The site addressed here, on a HIT domain-containing protein from the Patescibacteria group, consists largely of loops in which nonpolar side chains lie among charged residues and backbone polar groups. A minibinder must cover the nonpolar surface while compensating for the water it displaces from the polar groups.

Target sequence: MLDCLFCKIVAGEIPNYTVYEDENVLAFLDIHPCSKGHTVVVPKKHFGNLWDMSVEEFQILTSGLRVAAEQVRAKISPDGMNIGINNEKAAGQAVGHVHWHIIPRWNDDGGTSMHGIVRNGAEVDVKETAKLFI

Starting binder, 87 residues: SEDDEFYDRLKELSKEDLMKAKEEMIKFFKKKIKKLKNSKDEKEQVKAEFAKKYLEQAKKLKTDKEVEKFVNSVLLMAFVFNYIVHY

This is the structural model for those sequences.
């Protein structure tokens, strides 16, 4: 919390290029963007990752996310978007404060979809996996 | 790099003499702004804009506790610019 980058950004201690802000949520540009308009959306309260949030806290965050995405869509005019979270270290979470990414996309921009994040699916038996959820 | 050497020195100086650390930060940000004022590199332009905001904040610092907190913010942001490709 004292050494959390995003808490310092929320407090105004570190500058940001704001996209959207309300009482509970701050959205700002990623300074190492994957594409024009790449945006990060954070709760103003500190939660380390998804599992530290209640359902209600997550609902508040995703409501702000929806509005931030509308702002990015209106101002950047992309052909599409990838919207997601890197949750926990194994998924590449670099800052220990929960945050969404909004990544604008254009036709033929050379990128891939969420199925390109990891390519271990050939070893997966979906019917066996499904048994764990009954 | 010159920036990496400054940040290493700042980290050590902040343990020893916070008012000196403040003075060195102000000097560094002024130099950074001057060096990058005409840069066409977007990343360098962002660094210059952040340096301007940090310079304004640094000039307002009055206490050791404020300086220490500010140094930590500067070091975190420098780490992001230099070592973290993304948030």
């Amino acid at each position: 919390m004292l050494d959390c980058l995003f808490c310092k950004i929320v407090a105004g201690e570190i500058p940001n290029y704001t996209v959207y802000e309300d009482e509970n949520v701050l959205a700002f540009l990623d300074i190492h963007p994957c594409s024009k308009g790449h945006t990060v959306v954070v709760p103003k309260k500190h939660f380390g990752n998804l599992w530290d949030m209640s359902v209600e806290e997550f609902q508040i965050l995703t409501s702000g996310l929806r509005v931030a995405a509308e702002q990015v869509r209106a101002k950047i005019s992309p052909d599409g978007m990838n919207i997601g979270i890197n949750n926990e270290k194994a998924a590449g979470q670099a800052v220990g404060h929960v945050h969404w990414h909004i990544i604008p996309r254009w036709n033929d921009d050379g990128g891939t979809s969420m199925h390109g994040i990891v390519r271990n699916g050939a070893e997966v038996d979906v019917k066996e996996t499904a048994k764990l959820f009954i | 790099s010159e920036d990496d050497e400054f940040y290493d020195r700042l980290k050590e100086l902040s343990k020893e003499d916070l008012m000196k650390a403040k003075e060195e930060m102000i000097k560094f940000f002024k130099k950074k702004i001057k060096k990058l004022k005409n840069s066409k590199d977007e990343k360098e332009q962002v660094k210059a804009e952040f340096a301007k905001k940090y310079l304004e904040q640094a000039k307002k610092l009055k206490t050791d506790k404020e300086v220490e907190k500010f140094v930590n913010s500067v070091l975190l942001m420098a780490f992001v610019f230099n070592y973290i490709v993304h948030y």

All structures and effects on binding described below were predicted by a model, and none was measured at the bench. Each mutant was compared with the parent sequence, meaning the best design up to that point, and its changes were kept only where stated. All changes were in the binder.

## Mutant 1: E49Q/M77Q/Y87R

Binder E49 on helix 3 hydrogen-bonded to target Y17, and M77 on helix 4 lay against target I14 and I31. The terminal Y87 contacted target L5, F6, F28, D30, I31 and V40, with its backbone bonded to H99. The combination was predicted to impair binding. No reliable pose emerged. Placing polar groups against nonpolar surface may have been costly, but no single change could be blamed.

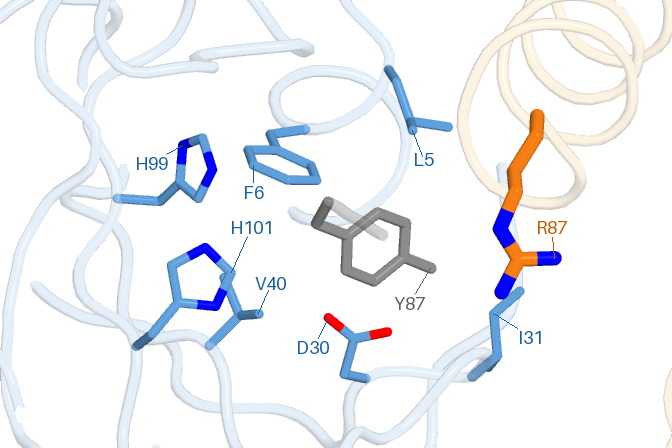
Y87R is overlaid on the parent's pose near target L5, F6, D30 and V40, with the old side chain gray, the new one orange and target residues blue. Here and below, any dashes link polar atoms that lie close in one sampled model; some don't hold up in repeat predictions, and the text doesn't count them.

## Mutant 2: K69W

K69, on helix 4, formed a salt bridge with target E13. With tryptophan there, predicted binding was reduced. The binder could not be placed confidently, plausibly because a neutral ring cannot replace the charge pair.

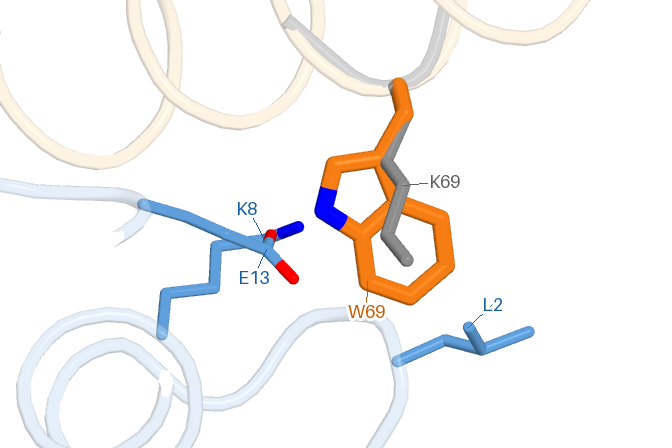
K69W is overlaid on the parent's pose beside target L2, K8 and E13.

## Mutant 3: I84M

I84, in the binder's terminal loop, only grazed target H32. Methionine was predicted to improve binding and was carried forward. M84 rested against target V95, and its backbone hydrogen-bonded to H32. Binder Y87 lost target F28 but gained backbone-to-backbone bonds with A94 and V95, while binder E49 added packing against target Y17. The longer, unbranched side chain probably helped to seat the loop.

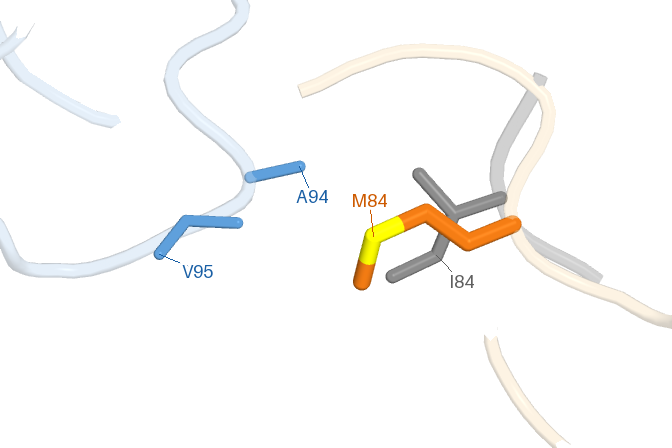
I84M is shown with target A94 and V95.

## Mutant 4: F50Y

F50, on helix 3, lay against target P15 and Y17. Tyrosine was predicted to be neutral. It kept both contacts and added a hydrogen bond to the P15 backbone, which perhaps only repaid the cost of desolvating the hydroxyl.

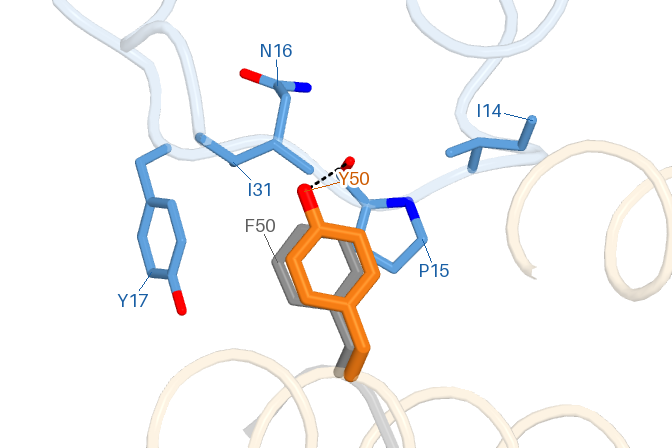
F50Y is shown with target P15, Y17 and I31.

## Mutant 5: F50S

Serine replaced the same ring over target P15 and Y17. Predicted binding was greatly reduced, and the pose became uncertain. A small polar side chain presumably left the two target rings uncovered.

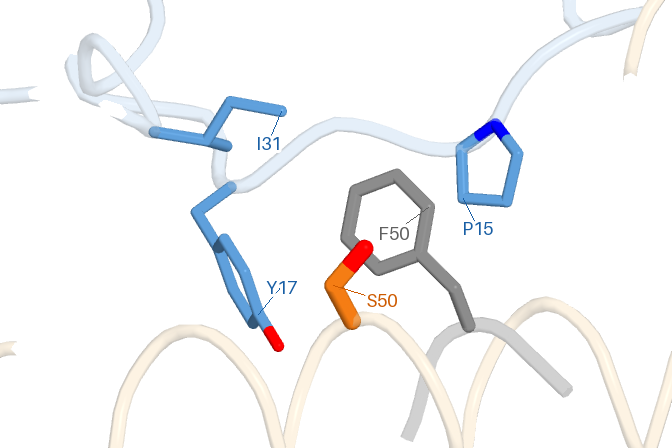
F50S is shown with target P15, Y17 and I31.

## Mutant 6: Q57H

Q57, on helix 3, made only glancing contact with target G12 and E13. Histidine was predicted to destabilize the complex. No dependable pose was obtained, and the sparse original contacts did not explain the loss.

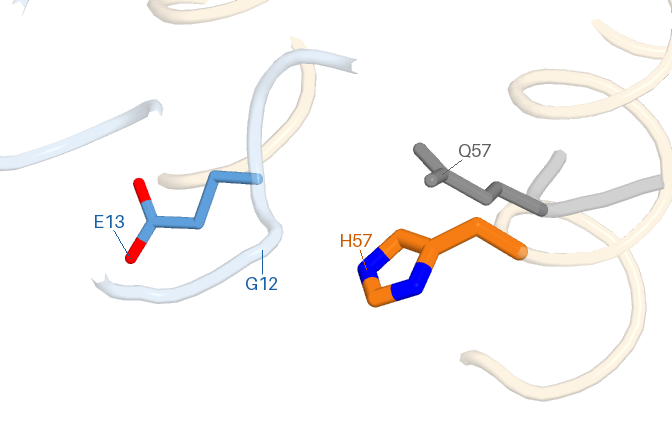
Q57H is shown with target G12 and E13.

## Mutant 7: F50R

Arginine took the place of the phenylalanine facing target P15 and Y17. The change was predicted to be strongly deleterious, and the binder's placement was unresolved. Together with serine, this suggested that the patch needed a largely nonpolar partner and that size alone was insufficient.

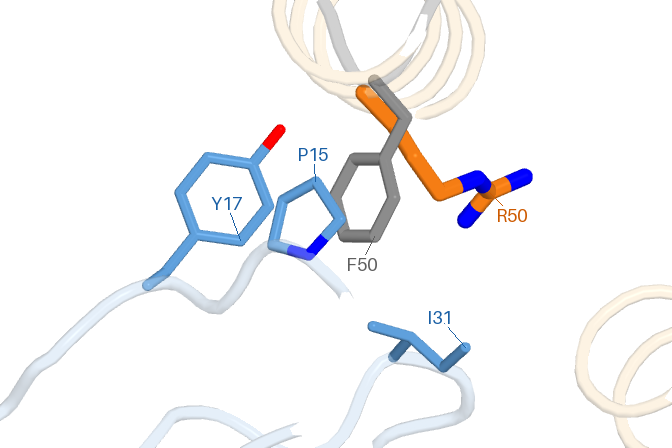
F50R is shown with target P15, Y17 and I31.

## Mutant 8: Y87F

In the parent sequence, Y87 sat among target L5, F6, D30, V40, V95 and H99, with backbone bonds to A94 and V95. Phenylalanine was inferior by the score. Only the contacts with D30 and V40 survived. The hydroxyl may have helped to orient the ring in this partly polar pocket, although no hydrogen bond was assigned to it.

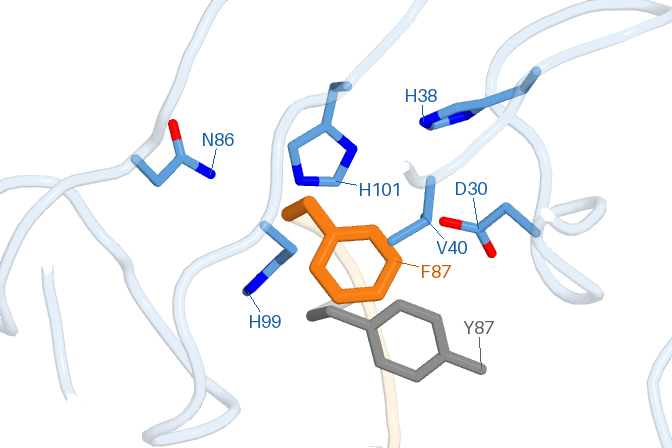
Y87F is shown near target D30, V40, H99 and H101, with the parent overlaid on the mutant's pose.

## Mutant 9: Y87L

Leucine replaced the tyrosine in the same target pocket, lined by L5, F6, D30 and H99. This was predicted to impair binding. The model settled on no clear pose, again suggesting that hydrophobicity could not substitute for the shape and polarity of tyrosine.

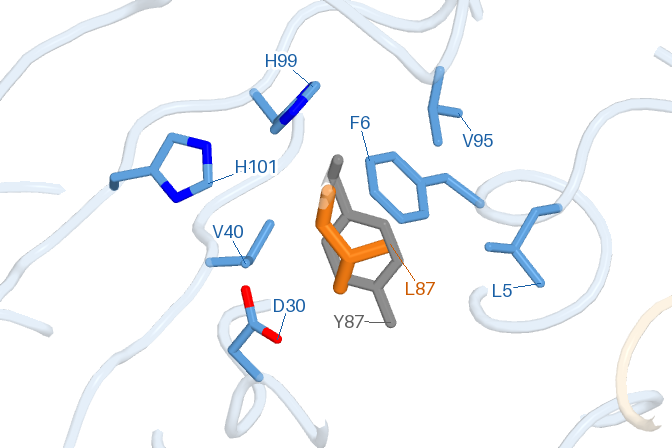
Y87L is shown with target L5, F6, D30, V40, V95 and H99.

## Mutant 10: V80L

V80, on helix 4, touched target L5 and hydrogen-bonded through its backbone to H32. Leucine was predicted to destabilize the complex severely. No trustworthy pose remained. The helix may have approached the target too closely here to accommodate a longer side chain.

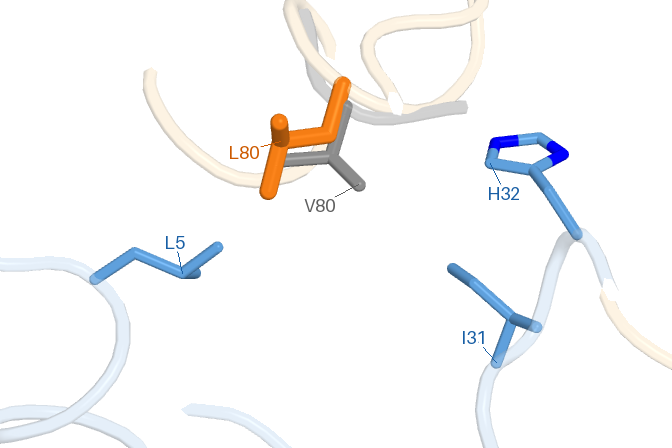
V80L is shown with target L5, I31 and H32.

## Mutant 11: Q57S

Serine shortened the side chain that skimmed target G12 and E13. Predicted binding was reduced. S57 made no persistent target contact, so the reach of glutamine may have mattered more than its light contacts implied.

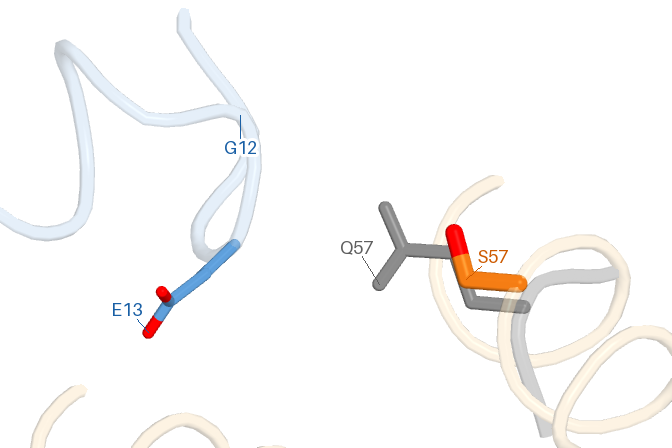
Q57S is shown with target G12 and E13.

## Mutant 12: V46I

V46, on helix 3, leaned on target Y17. With isoleucine, predicted binding was essentially unchanged. I46 touched the same residue, so the extra carbon apparently added little.

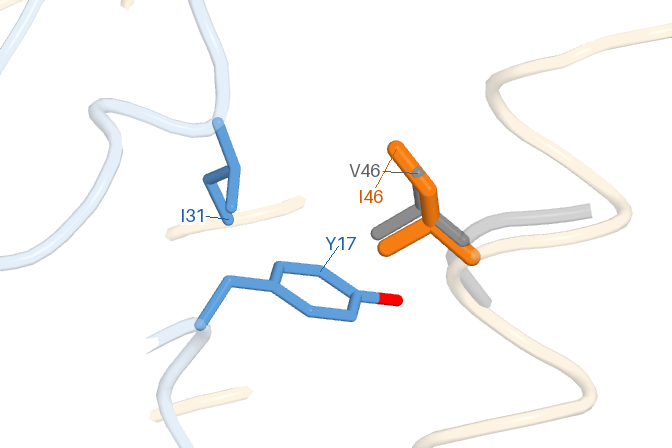
V46I is shown with target Y17 and I31.

## Mutant 13: Q57E/L76F/Y87F

Q57 bordered target G12 and E13, L76 on helix 4 contacted target L5 and K8, and Y87 filled its pocket. The mutant was far inferior by the score and lacked a reliable pose. Y87F had already been unfavorable alone. Repulsion between binder E57 and target E13, or crowding by binder F76, may have added to the loss.

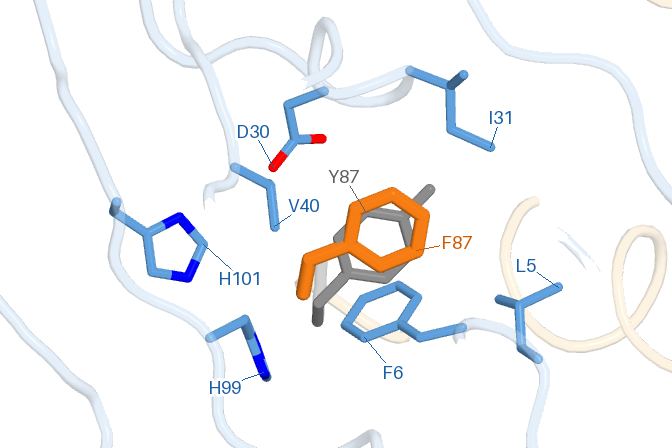
Y87F is shown with target L5, F6, D30, I31 and V40.

## Mutant 14: V85P

V85, in the terminal loop, brushed target H32. Proline was predicted to be beneficial and entered the parent sequence. Its contact with H32 was equally marginal, so contacts did not account for the gain. Proline restricts backbone rotation and may have favored the loop's bound shape.

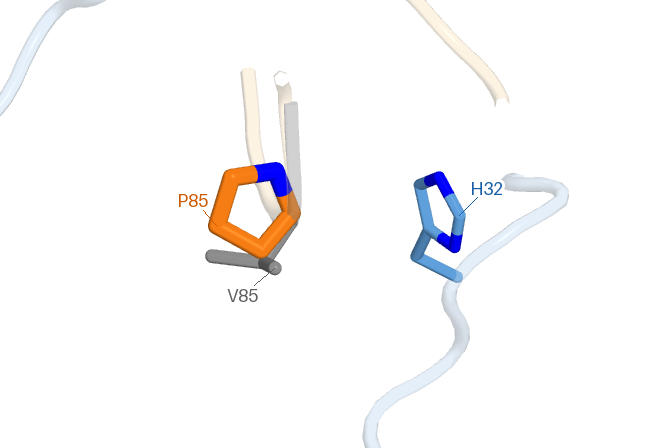
V85P is shown with target H32.

## Mutant 15: F50Y/Y54F/L76M

On helix 3, F50 covered target P15 and Y17, and Y54 also touched P15. On helix 4, L76 met target L5 and K8. Predicted binding was greatly improved, and all three changes were kept.

Y50 retained its packing, bonded to the target P15 backbone and reached I31, while F54 stayed on P15. M76 spread across target D3, C4, L5, K8 and I14. Binder S73 gained a hydrogen bond to target K8, and Y87 lost its backbone bond to target V95. Because F50Y alone had been neutral in an earlier parent, the wider reach of the flexible methionine was a plausible contributor, but neither L76M nor Y54F was tested separately.

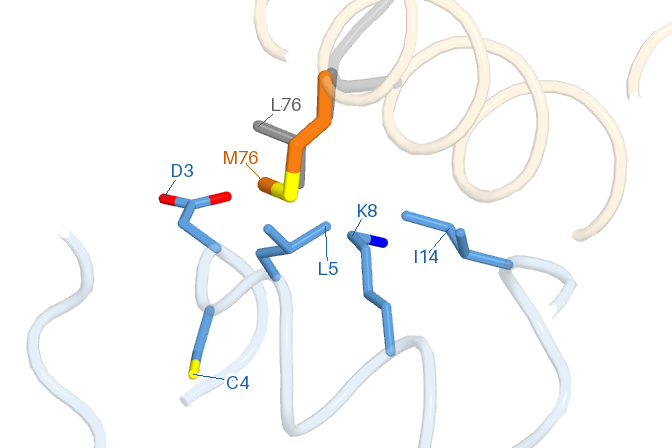
L76M is shown with target D3, C4, L5, K8 and I14.

## Mutant 16: N72S

N72, on helix 4, scarcely reached target K8. Serine was predicted to be neutral. It formed a hydrogen bond to target D3, which probably offered little advantage over bonding to water.

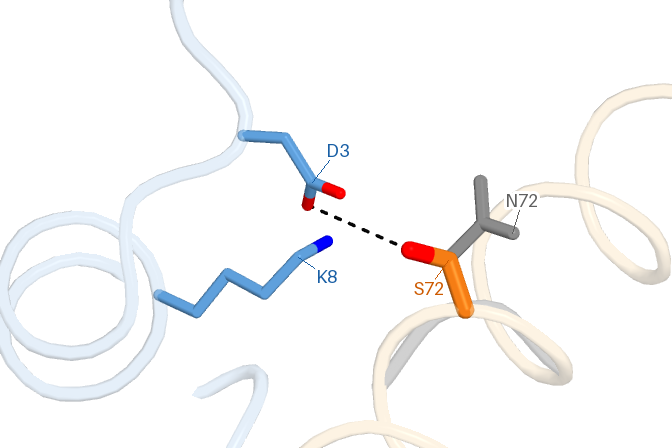
N72S is shown with target D3 and K8.

## Mutant 17: Y50F/M77L/P85I

Y50 contacted target P15, Y17 and I31, M77 lay on target I14, and P85 grazed target H32. Together the changes were predicted to impair binding greatly.

F50 lost I31 and the bond to the P15 backbone, whereas L77 kept I14. The I85 backbone bonded to target H32, but binder V80 and M84 lost their bonds to it, and M84 shifted its packing from target V95 to H32. New contacts from binder Q57 to the target G12 backbone and from Y87 to target F28 did not compensate. The loop may have rearranged without its proline, although the three effects were not separated.

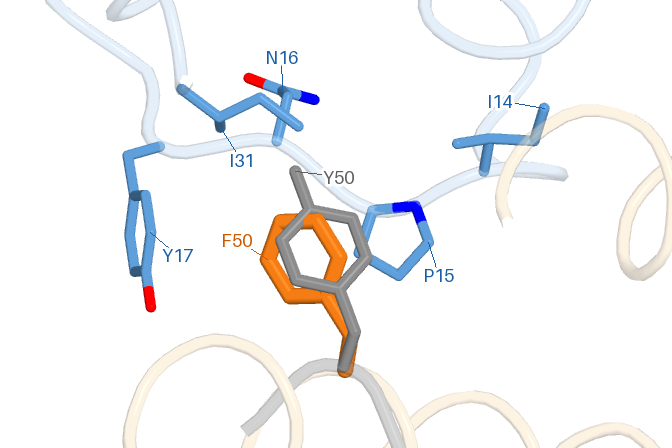
Y50F is shown with target P15, Y17 and I31.

## Mutant 18: Y50V/M76I/F81M

Y50 spanned target P15, Y17 and I31, M76 covered the patch around target C4 and L5, and F81 on helix 4 rested on target I31. The mutant was inferior by the score.

V50 kept only its packing on P15, I76 lost C4, and M81 made little contact with target I31 or H32. Binder E49 also lost its bond to target Y17. Binder V46, N72 and Y87 gained interactions with target I31, D3 and V95, respectively, but thinner packing at the changed positions probably outweighed these.

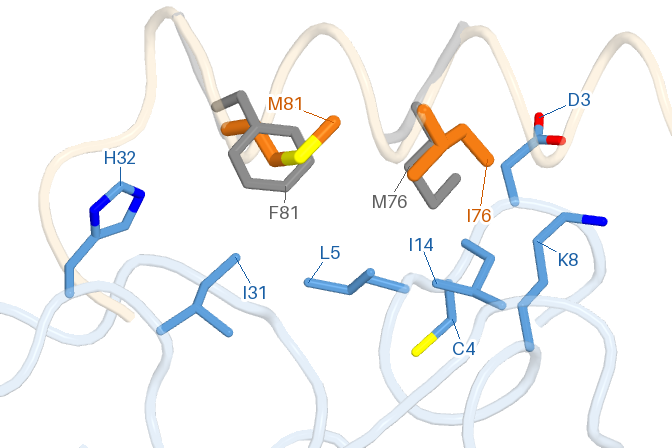
M76I and F81M are shown with target C4, L5, K8, I14, I31 and H32.

## The best design and the preferences of the site

The best design was mutant 15, which carried F50Y/Y54F/L76M/I84M/V85P and was far superior to the starting binder by the score. Its interface was predicted with confidence.

Final sequence: SEDDEFYDRLKELSKEDLMKAKEEMIKFFKKKIKKLKNSKDEKEQVKAEYAKKFLEQAKKLKTDKEVEKFVNSVLMMAFVFNYMPHY

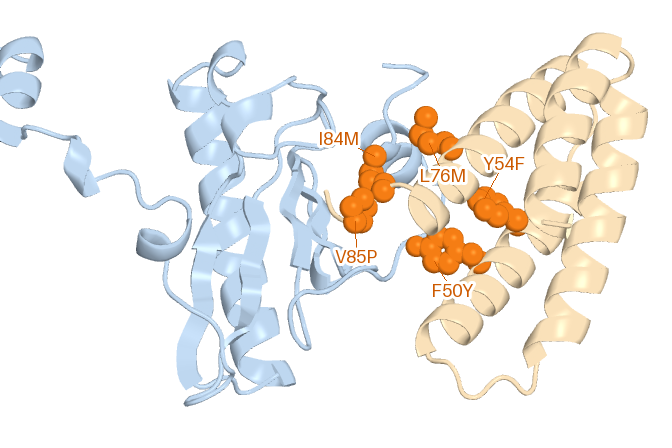
The whole final complex is shown with the target pale blue, the binder pale orange and the side chains that differ from the start as orange spheres.

The predictions favored an interface carried by two helices and a terminal loop. On helix 3, they favored an aromatic ring at binder position 50 over target P15 and Y17, flanked in the best design by E49, K53 and F54, with glutamine retained at 57. On helix 4, they favored lysine at 69 opposite target E13 and a compact valine at 80, while M76, M77 and F81 covered target L5, I14 and I31. Those three binder positions were varied only in combinations, so their individual preferences were less certain. In the loop, the favored residues were methionine at 84 against target V95, proline at 85 and tyrosine in the pocket at 87.

The predictions argued against small polar or charged residues at 50, a bulky neutral ring at 69, added length at 80 and replacement of the tyrosine at 87. An added hydrogen bond alone, at 50 or 72, did not improve predicted binding.